The target is the ribonuclease VapC from Thermococcaceae. The site is a largely helical surface where hydrophobic side chains lie among charged ones, and the binder is a nanobody that reaches it with all three CDR loops. Nothing here has been measured: structures and binding effects alike are computational predictions.

Target sequence: MKVYVDVNVLYYFLTANEEFGERARDLLERYSGNMITSALTVWQLYILFRRQKTKLNITDILLDLGIEVVPLTMEILRNAERCKKLDFDDALHYATMRAHGIRTILSNDKDFDKVDVERVF

Starting nanobody: QVQLQESGGGLVQAGGSLRLSCAVSGIPISFALMYWYRQAPGKQRELVAIIGFLGRTKYADSAKGRFTISRDNTKNTVYLQMDNLKPEDTAVYYCNAIHGLEEYWGQGTQVTVSS

Numbering is sequential along each chain, not an antibody scheme. Each candidate is built on and compared with the baseline, the best design so far.

## Candidate 1: F53L and G100N

F53L in CDR2 and G100N in CDR3 are predicted to strengthen binding greatly, and both enter the baseline. The pose shifts, and residue 53 keeps target F13 while trading L14, I61 and D64 for L28, E29 and L65. Where glycine made little contact, N100 forms backbone hydrogen bonds with target L14 and Q52. Binder S30 also gains a hydrogen bond to target R25. Neither substitution can be credited alone.

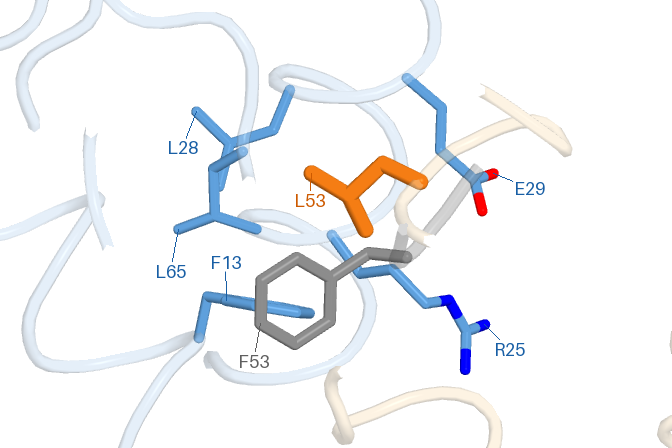
F53L near target F13, R25, L28, E29 and L65, with the old binder overlaid on the new pose (old side chain gray, new orange, target blue). These views use one predicted model apiece and draw its polar contacts as dashes; only those that persist from model to model count as bonds in the text.

## Candidate 2: F31P and R56Y

With F31P in CDR1 and R56Y in CDR2, predicted binding is much weaker. F31 nestles against target F13, A16, G21, E22 and R25, whereas proline only grazes F13 and R25. The pose shifts and residue 56 moves from target G66 to D64. Lost aromatic packing is a plausible cause.

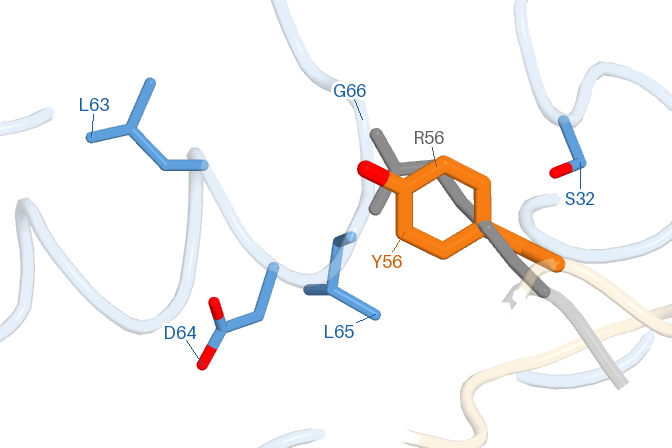
R56Y near target L63, D64, L65 and G66.

## Candidate 3: F31V and L33F

The CDR1 pair F31V and L33F is computed to be strongly unfavorable. No reliable pose emerges to explain why. Valine may be too small to replace F31's ring, or phenylalanine may crowd L33's place beside target I61, D64 and L65.

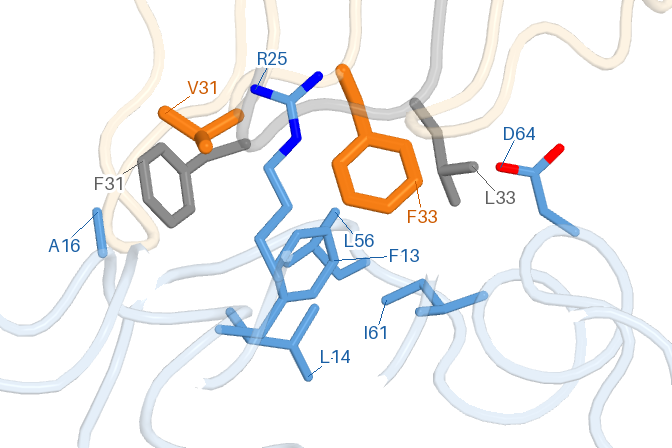
F31V and L33F with target F13, R25, I61 and D64.

## Candidate 4: L33K and L53Y

L33K and L53Y are predicted to be helpful, and both are carried forward. K33 exchanges hydrophobic contacts for a salt bridge to target D64. Y53 spans target F13, L14, I61, D64 and L65, with a backbone hydrogen bond to D64, while binder L54 settles against target L28 and L65. A broad ring seems to suit this hydrophobic patch, though its effect is not isolated.

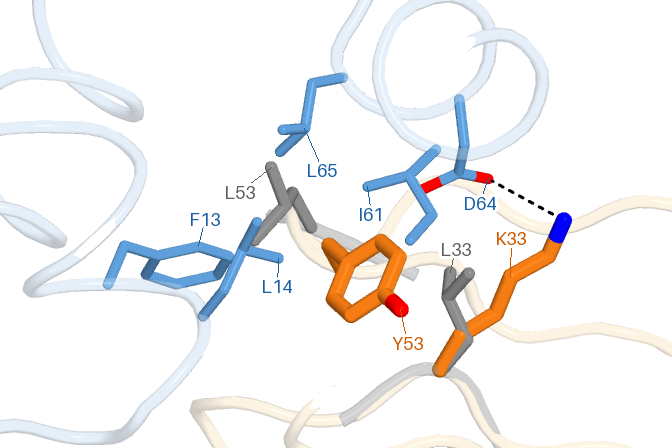
L53Y and L33K near target F13, L14, I61, D64 and L65, with the old binder overlaid on the new pose.

## Candidate 5: L54F and L101F

After L54F in CDR2 and L101F in CDR3, the modelled interface deteriorates. F54 adds target E29 and S32, but F101 gives up target I58 and I61 as it reaches L14, Q52 and L56. Binder Y53 also loses packing, so the larger rings may disturb the existing fit.

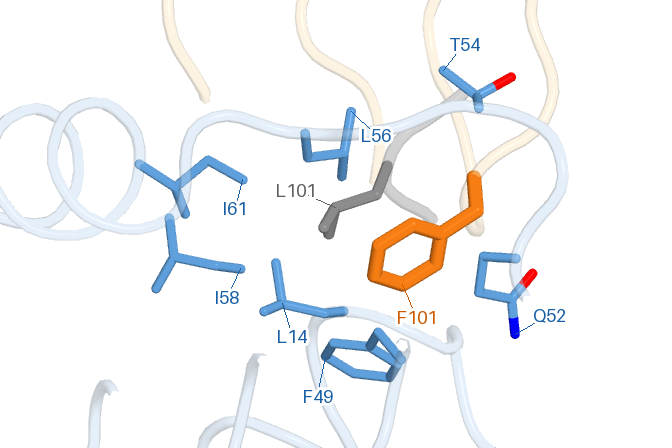
L101F among target L14, F49, Q52, I58 and I61.

## Candidate 6: Y53R and L101D

Y53R and L101D are predicted to weaken binding sharply. In a different pose, R53 forms a salt bridge with target D64 but abandons F13, L14 and L65. D101 loses leucine's packing and sits near target D60, a like charge. Both positions normally face hydrophobic surface, which probably accommodates charge poorly.

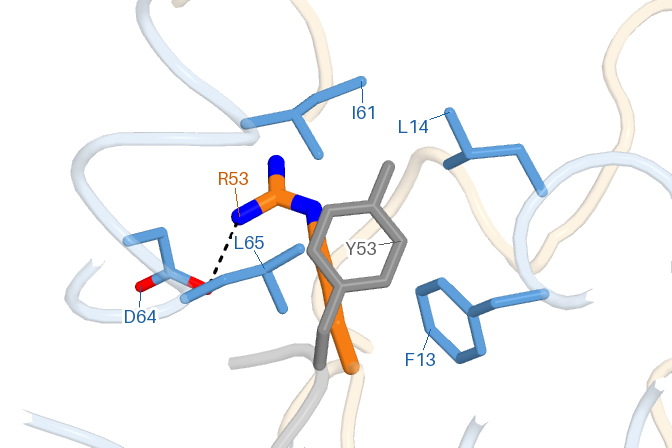
Y53R with target F13, L14, I61, D64 and L65.

## Candidate 7: S30Y and L54F

Combining S30Y in CDR1 with L54F leaves predicted binding about the same, so the baseline stands. Y30 hydrogen-bonds to target R25 as serine did, and F54 adds target R25, E29 and S32. These gains may be offset by Y53 losing target L14, I61 and its bond to D64.

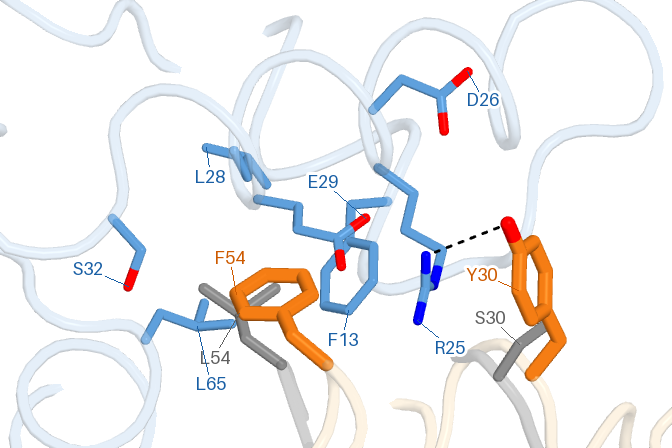
L54F and S30Y near target R25, L28, E29, S32 and L65.

## Candidate 8: L54F and L101V

L54F with L101V is predicted to be harmless but no improvement, and is not kept. V101 retains target F49, I61 and the backbone hydrogen bond to T54, though it no longer reaches I58. The wider packing of F54 may compensate for the shorter side chain.

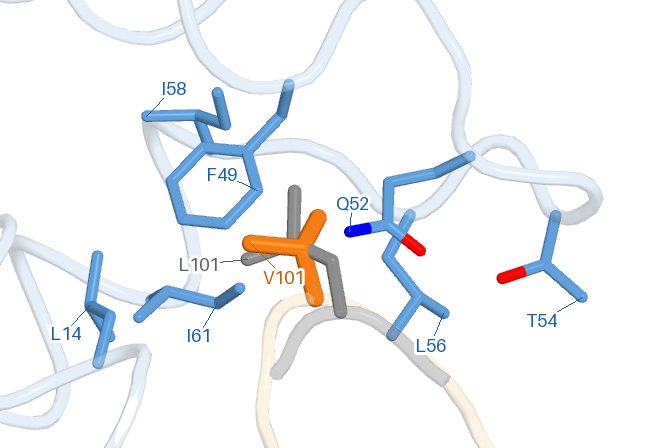
L101V among target F49, T54, I58 and I61.

## Candidate 9: Y53H and L54F

Y53H and L54F together are computed to be unfavorable. H53 hydrogen-bonds with target R25 and D64 but leaves L14 and I61. Since F54 touches the same residues as in the previous candidate, the smaller, more polar histidine is the likelier problem.

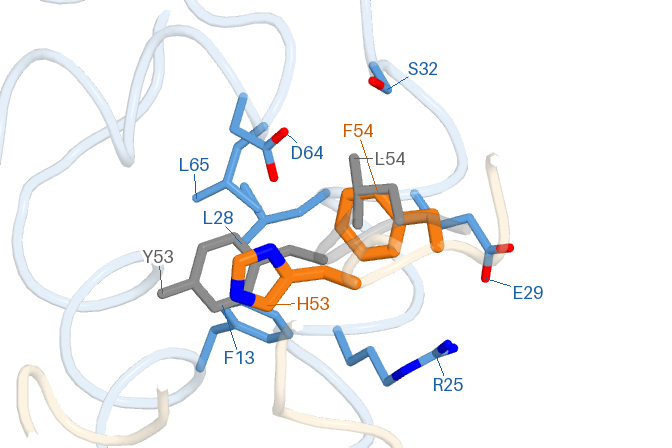
L54F and Y53H near target F13, R25, L28, D64 and L65.

## Candidate 10: F31I and L101K

For F31I with L101K, predicted binding is far weaker. The pose is too uncertain to read contacts from. Presumably it is costly to remove the ring beside target F13 while directing a charge toward target F49, I58 and I61.

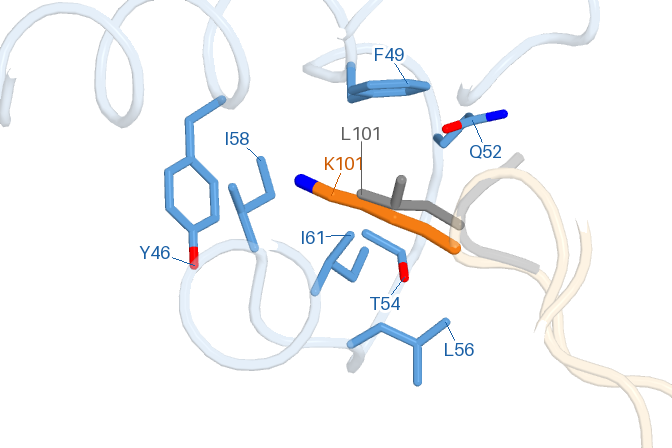
L101K overlaid on the baseline pose, near target F49, T54, I58 and I61.

## Candidate 11: P28F and L54Y

P28F in CDR1 and L54Y are predicted to be very harmful. In the baseline, P28 touches target A16 and L54 touches target L28 and L65. The bulkier replacements may not fit, but there is no dependable pose to confirm this.

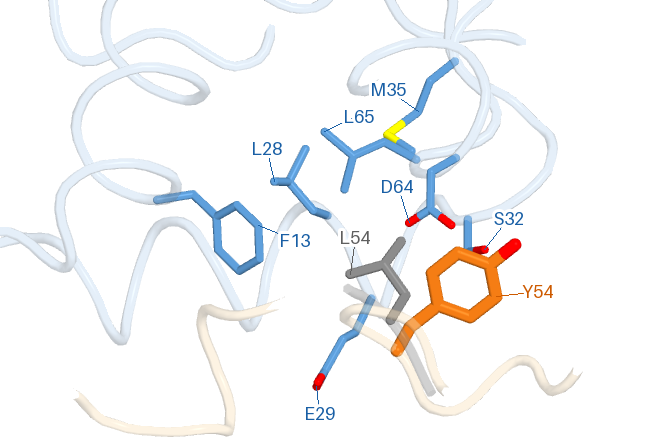
L54Y overlaid on the baseline pose, near target L28, E29, S32 and L65.

## Candidate 12: S30Y and G52H

With S30Y and the CDR2 substitution G52H, the modelled interface deteriorates badly. Residue 30 loses its hydrogen bond to target R25, and H52, like glycine, hardly meets target D64. Binder Y53 loses target L14 and its bond to D64. S30Y is tolerated in candidate 7, so the loop may need glycine, although the contacts do not explain so large a drop.

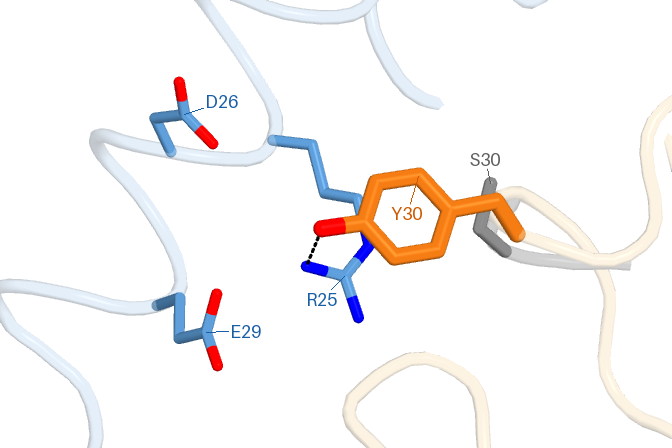
S30Y beside target R25, D26 and E29.

## Candidate 13: L54Y and E102D

L54Y plus E102D in CDR3 is computed to be highly unfavorable. Y54 gains hydrogen bonds to the backbone of target L28 and L65, while residue 102 remains peripheral. Binder Y53 loses contacts, but the same ones as in the neutral candidate 7, leaving the cause unclear.

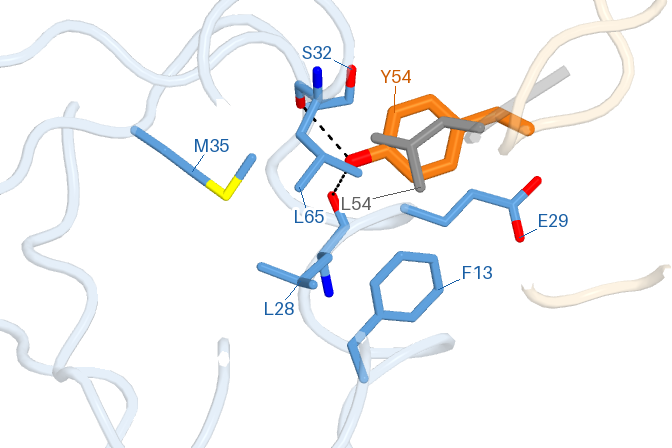
L54Y with target L28, E29, S32 and L65.

## Candidate 14: L54R and N100K

Introducing L54R and N100K is predicted to weaken binding greatly. R54 hydrogen-bonds to target S32 and the L65 backbone but leaves L28. K100 rests on target T15 and A16 without the backbone bonds to L14 and Q52, which may be what holds CDR3 in place.

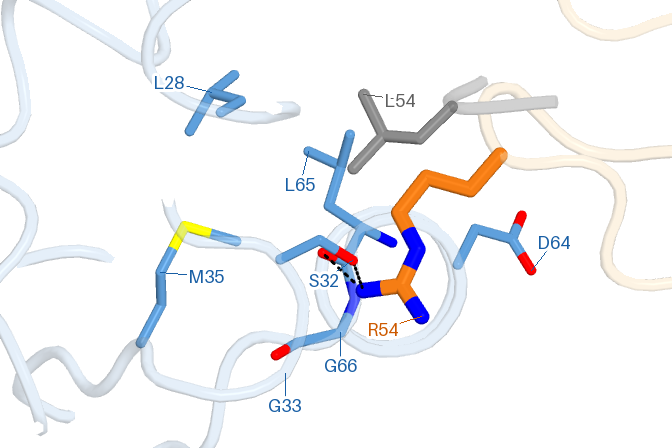
L54R near target L28, S32 and L65.

## Candidate 15: P28R and K33A

With P28R and K33A, the modelled interface improves, and both join the baseline. R28 swaps a contact with target A16 for a salt bridge to E22. A33 gives up the bridge to target D64, and binder L101 picks up target L14. The new charge pair may be better placed than the old, though either substitution could be responsible.

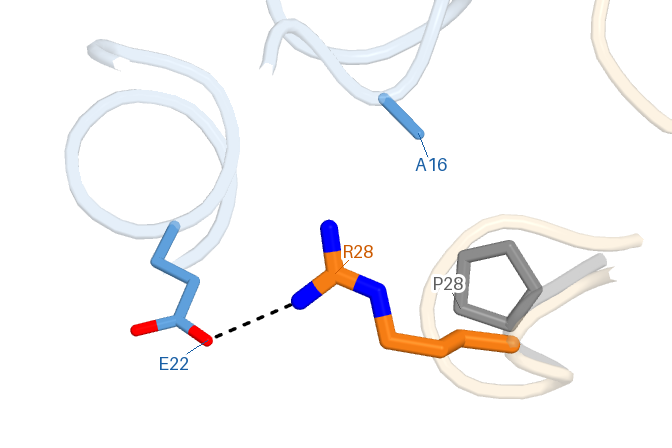
P28R beside target A16 and E22.

## Candidate 16: F31M and L54I

F31M and L54I make predicted binding much weaker. M31 loses target E22, I54 loses target L28, and binder S30 and Y53 shed contacts too. Both replacements are hydrophobic, which suggests that shape matters as well.

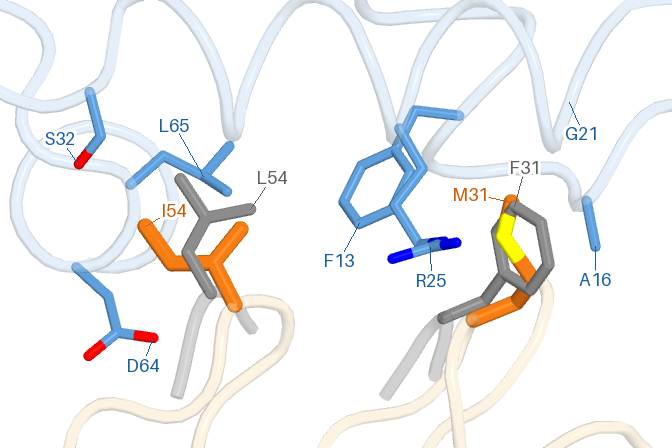
F31M and L54I with target F13, A16, G21, R25 and L65.

## Candidate 17: Y53S and L101F

The pairing of Y53S and L101F is predicted to be severely harmful. S53 reaches only target F13, and binder N100 loses its backbone bonds. F101 still packs broadly, so the missing tyrosine ring probably accounts for much of the loss.

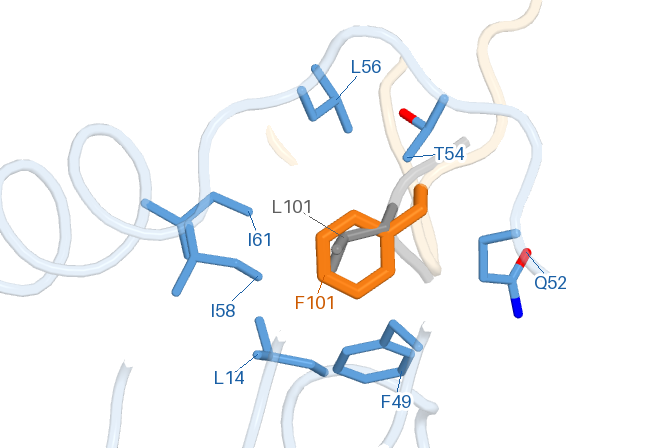
L101F among target L14, F49, T54, L56 and I61.

## Candidate 18: Y53F and L101F

Y53F with L101F is predicted to weaken binding. F53 preserves most of tyrosine's contacts. F101 keeps leucine's neighbors but loses the backbone bond to target T54, while binder N100 loses its bond to target Q52. A ring at 101 may displace CDR3, although the lost hydroxyl could also matter.

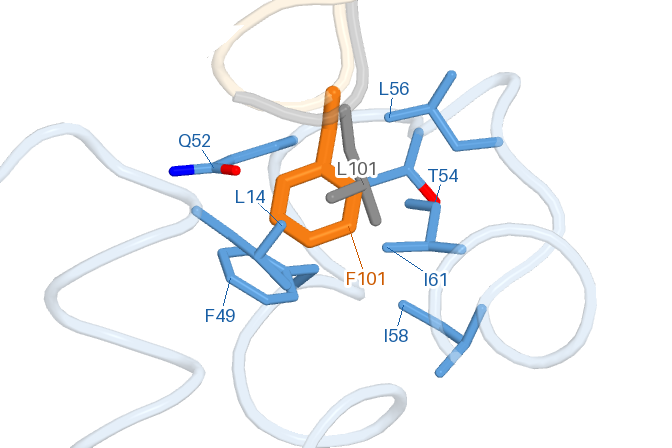
L101F with target F49, Q52, T54, I58 and I61.

## What this target wants

The best design is candidate 15, which differs from the start by P28R, L33A, F53Y and G100N. Its interface is modelled confidently, and its predicted binding is far stronger than the starting nanobody's.

Final nanobody: QVQLQESGGGLVQAGGSLRLSCAVSGIRISFAAMYWYRQAPGKQRELVAIIGYLGRTKYADSAKGRFTISRDNTKNTVYLQMDNLKPEDTAVYYCNAIHNLEEYWGQGTQVTVSS

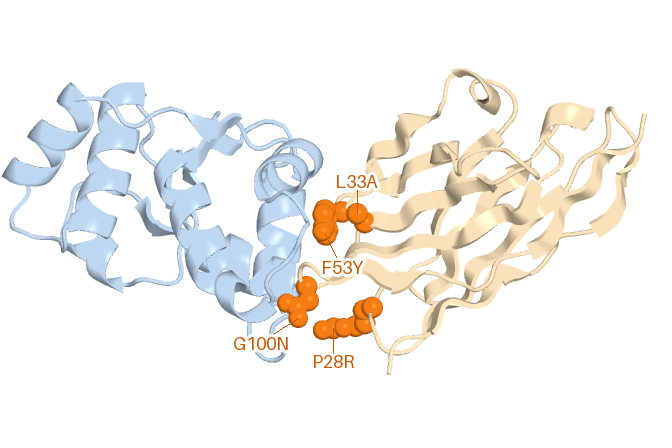
The final complex, with the target pale blue, the binder pale orange and side chains that differ from the start as orange spheres.

The predictions favor a hydrophobic anchor in each loop: F31 against target F13 and R25, Y53 across target F13, L14, I61 and L65, and an aliphatic residue at 101 against target F49 and I61. Leucine at 54 suits target L28 and L65, with phenylalanine tolerated in some combinations. Around this core they favor polar links: R28 to target E22, S30 to target R25, and backbone bonds from N100 to target L14 and Q52. A salt bridge from position 33 appears dispensable.

Because substitutions come in pairs, rules for single positions are inferences. Still, the predictions disfavor designs that remove the ring at 31, put small or charged residues at 53, place charge or phenylalanine at 101, or use tyrosine, arginine or isoleucine at 54. They favor preserving the anchors' fit over adding contacts at its expense.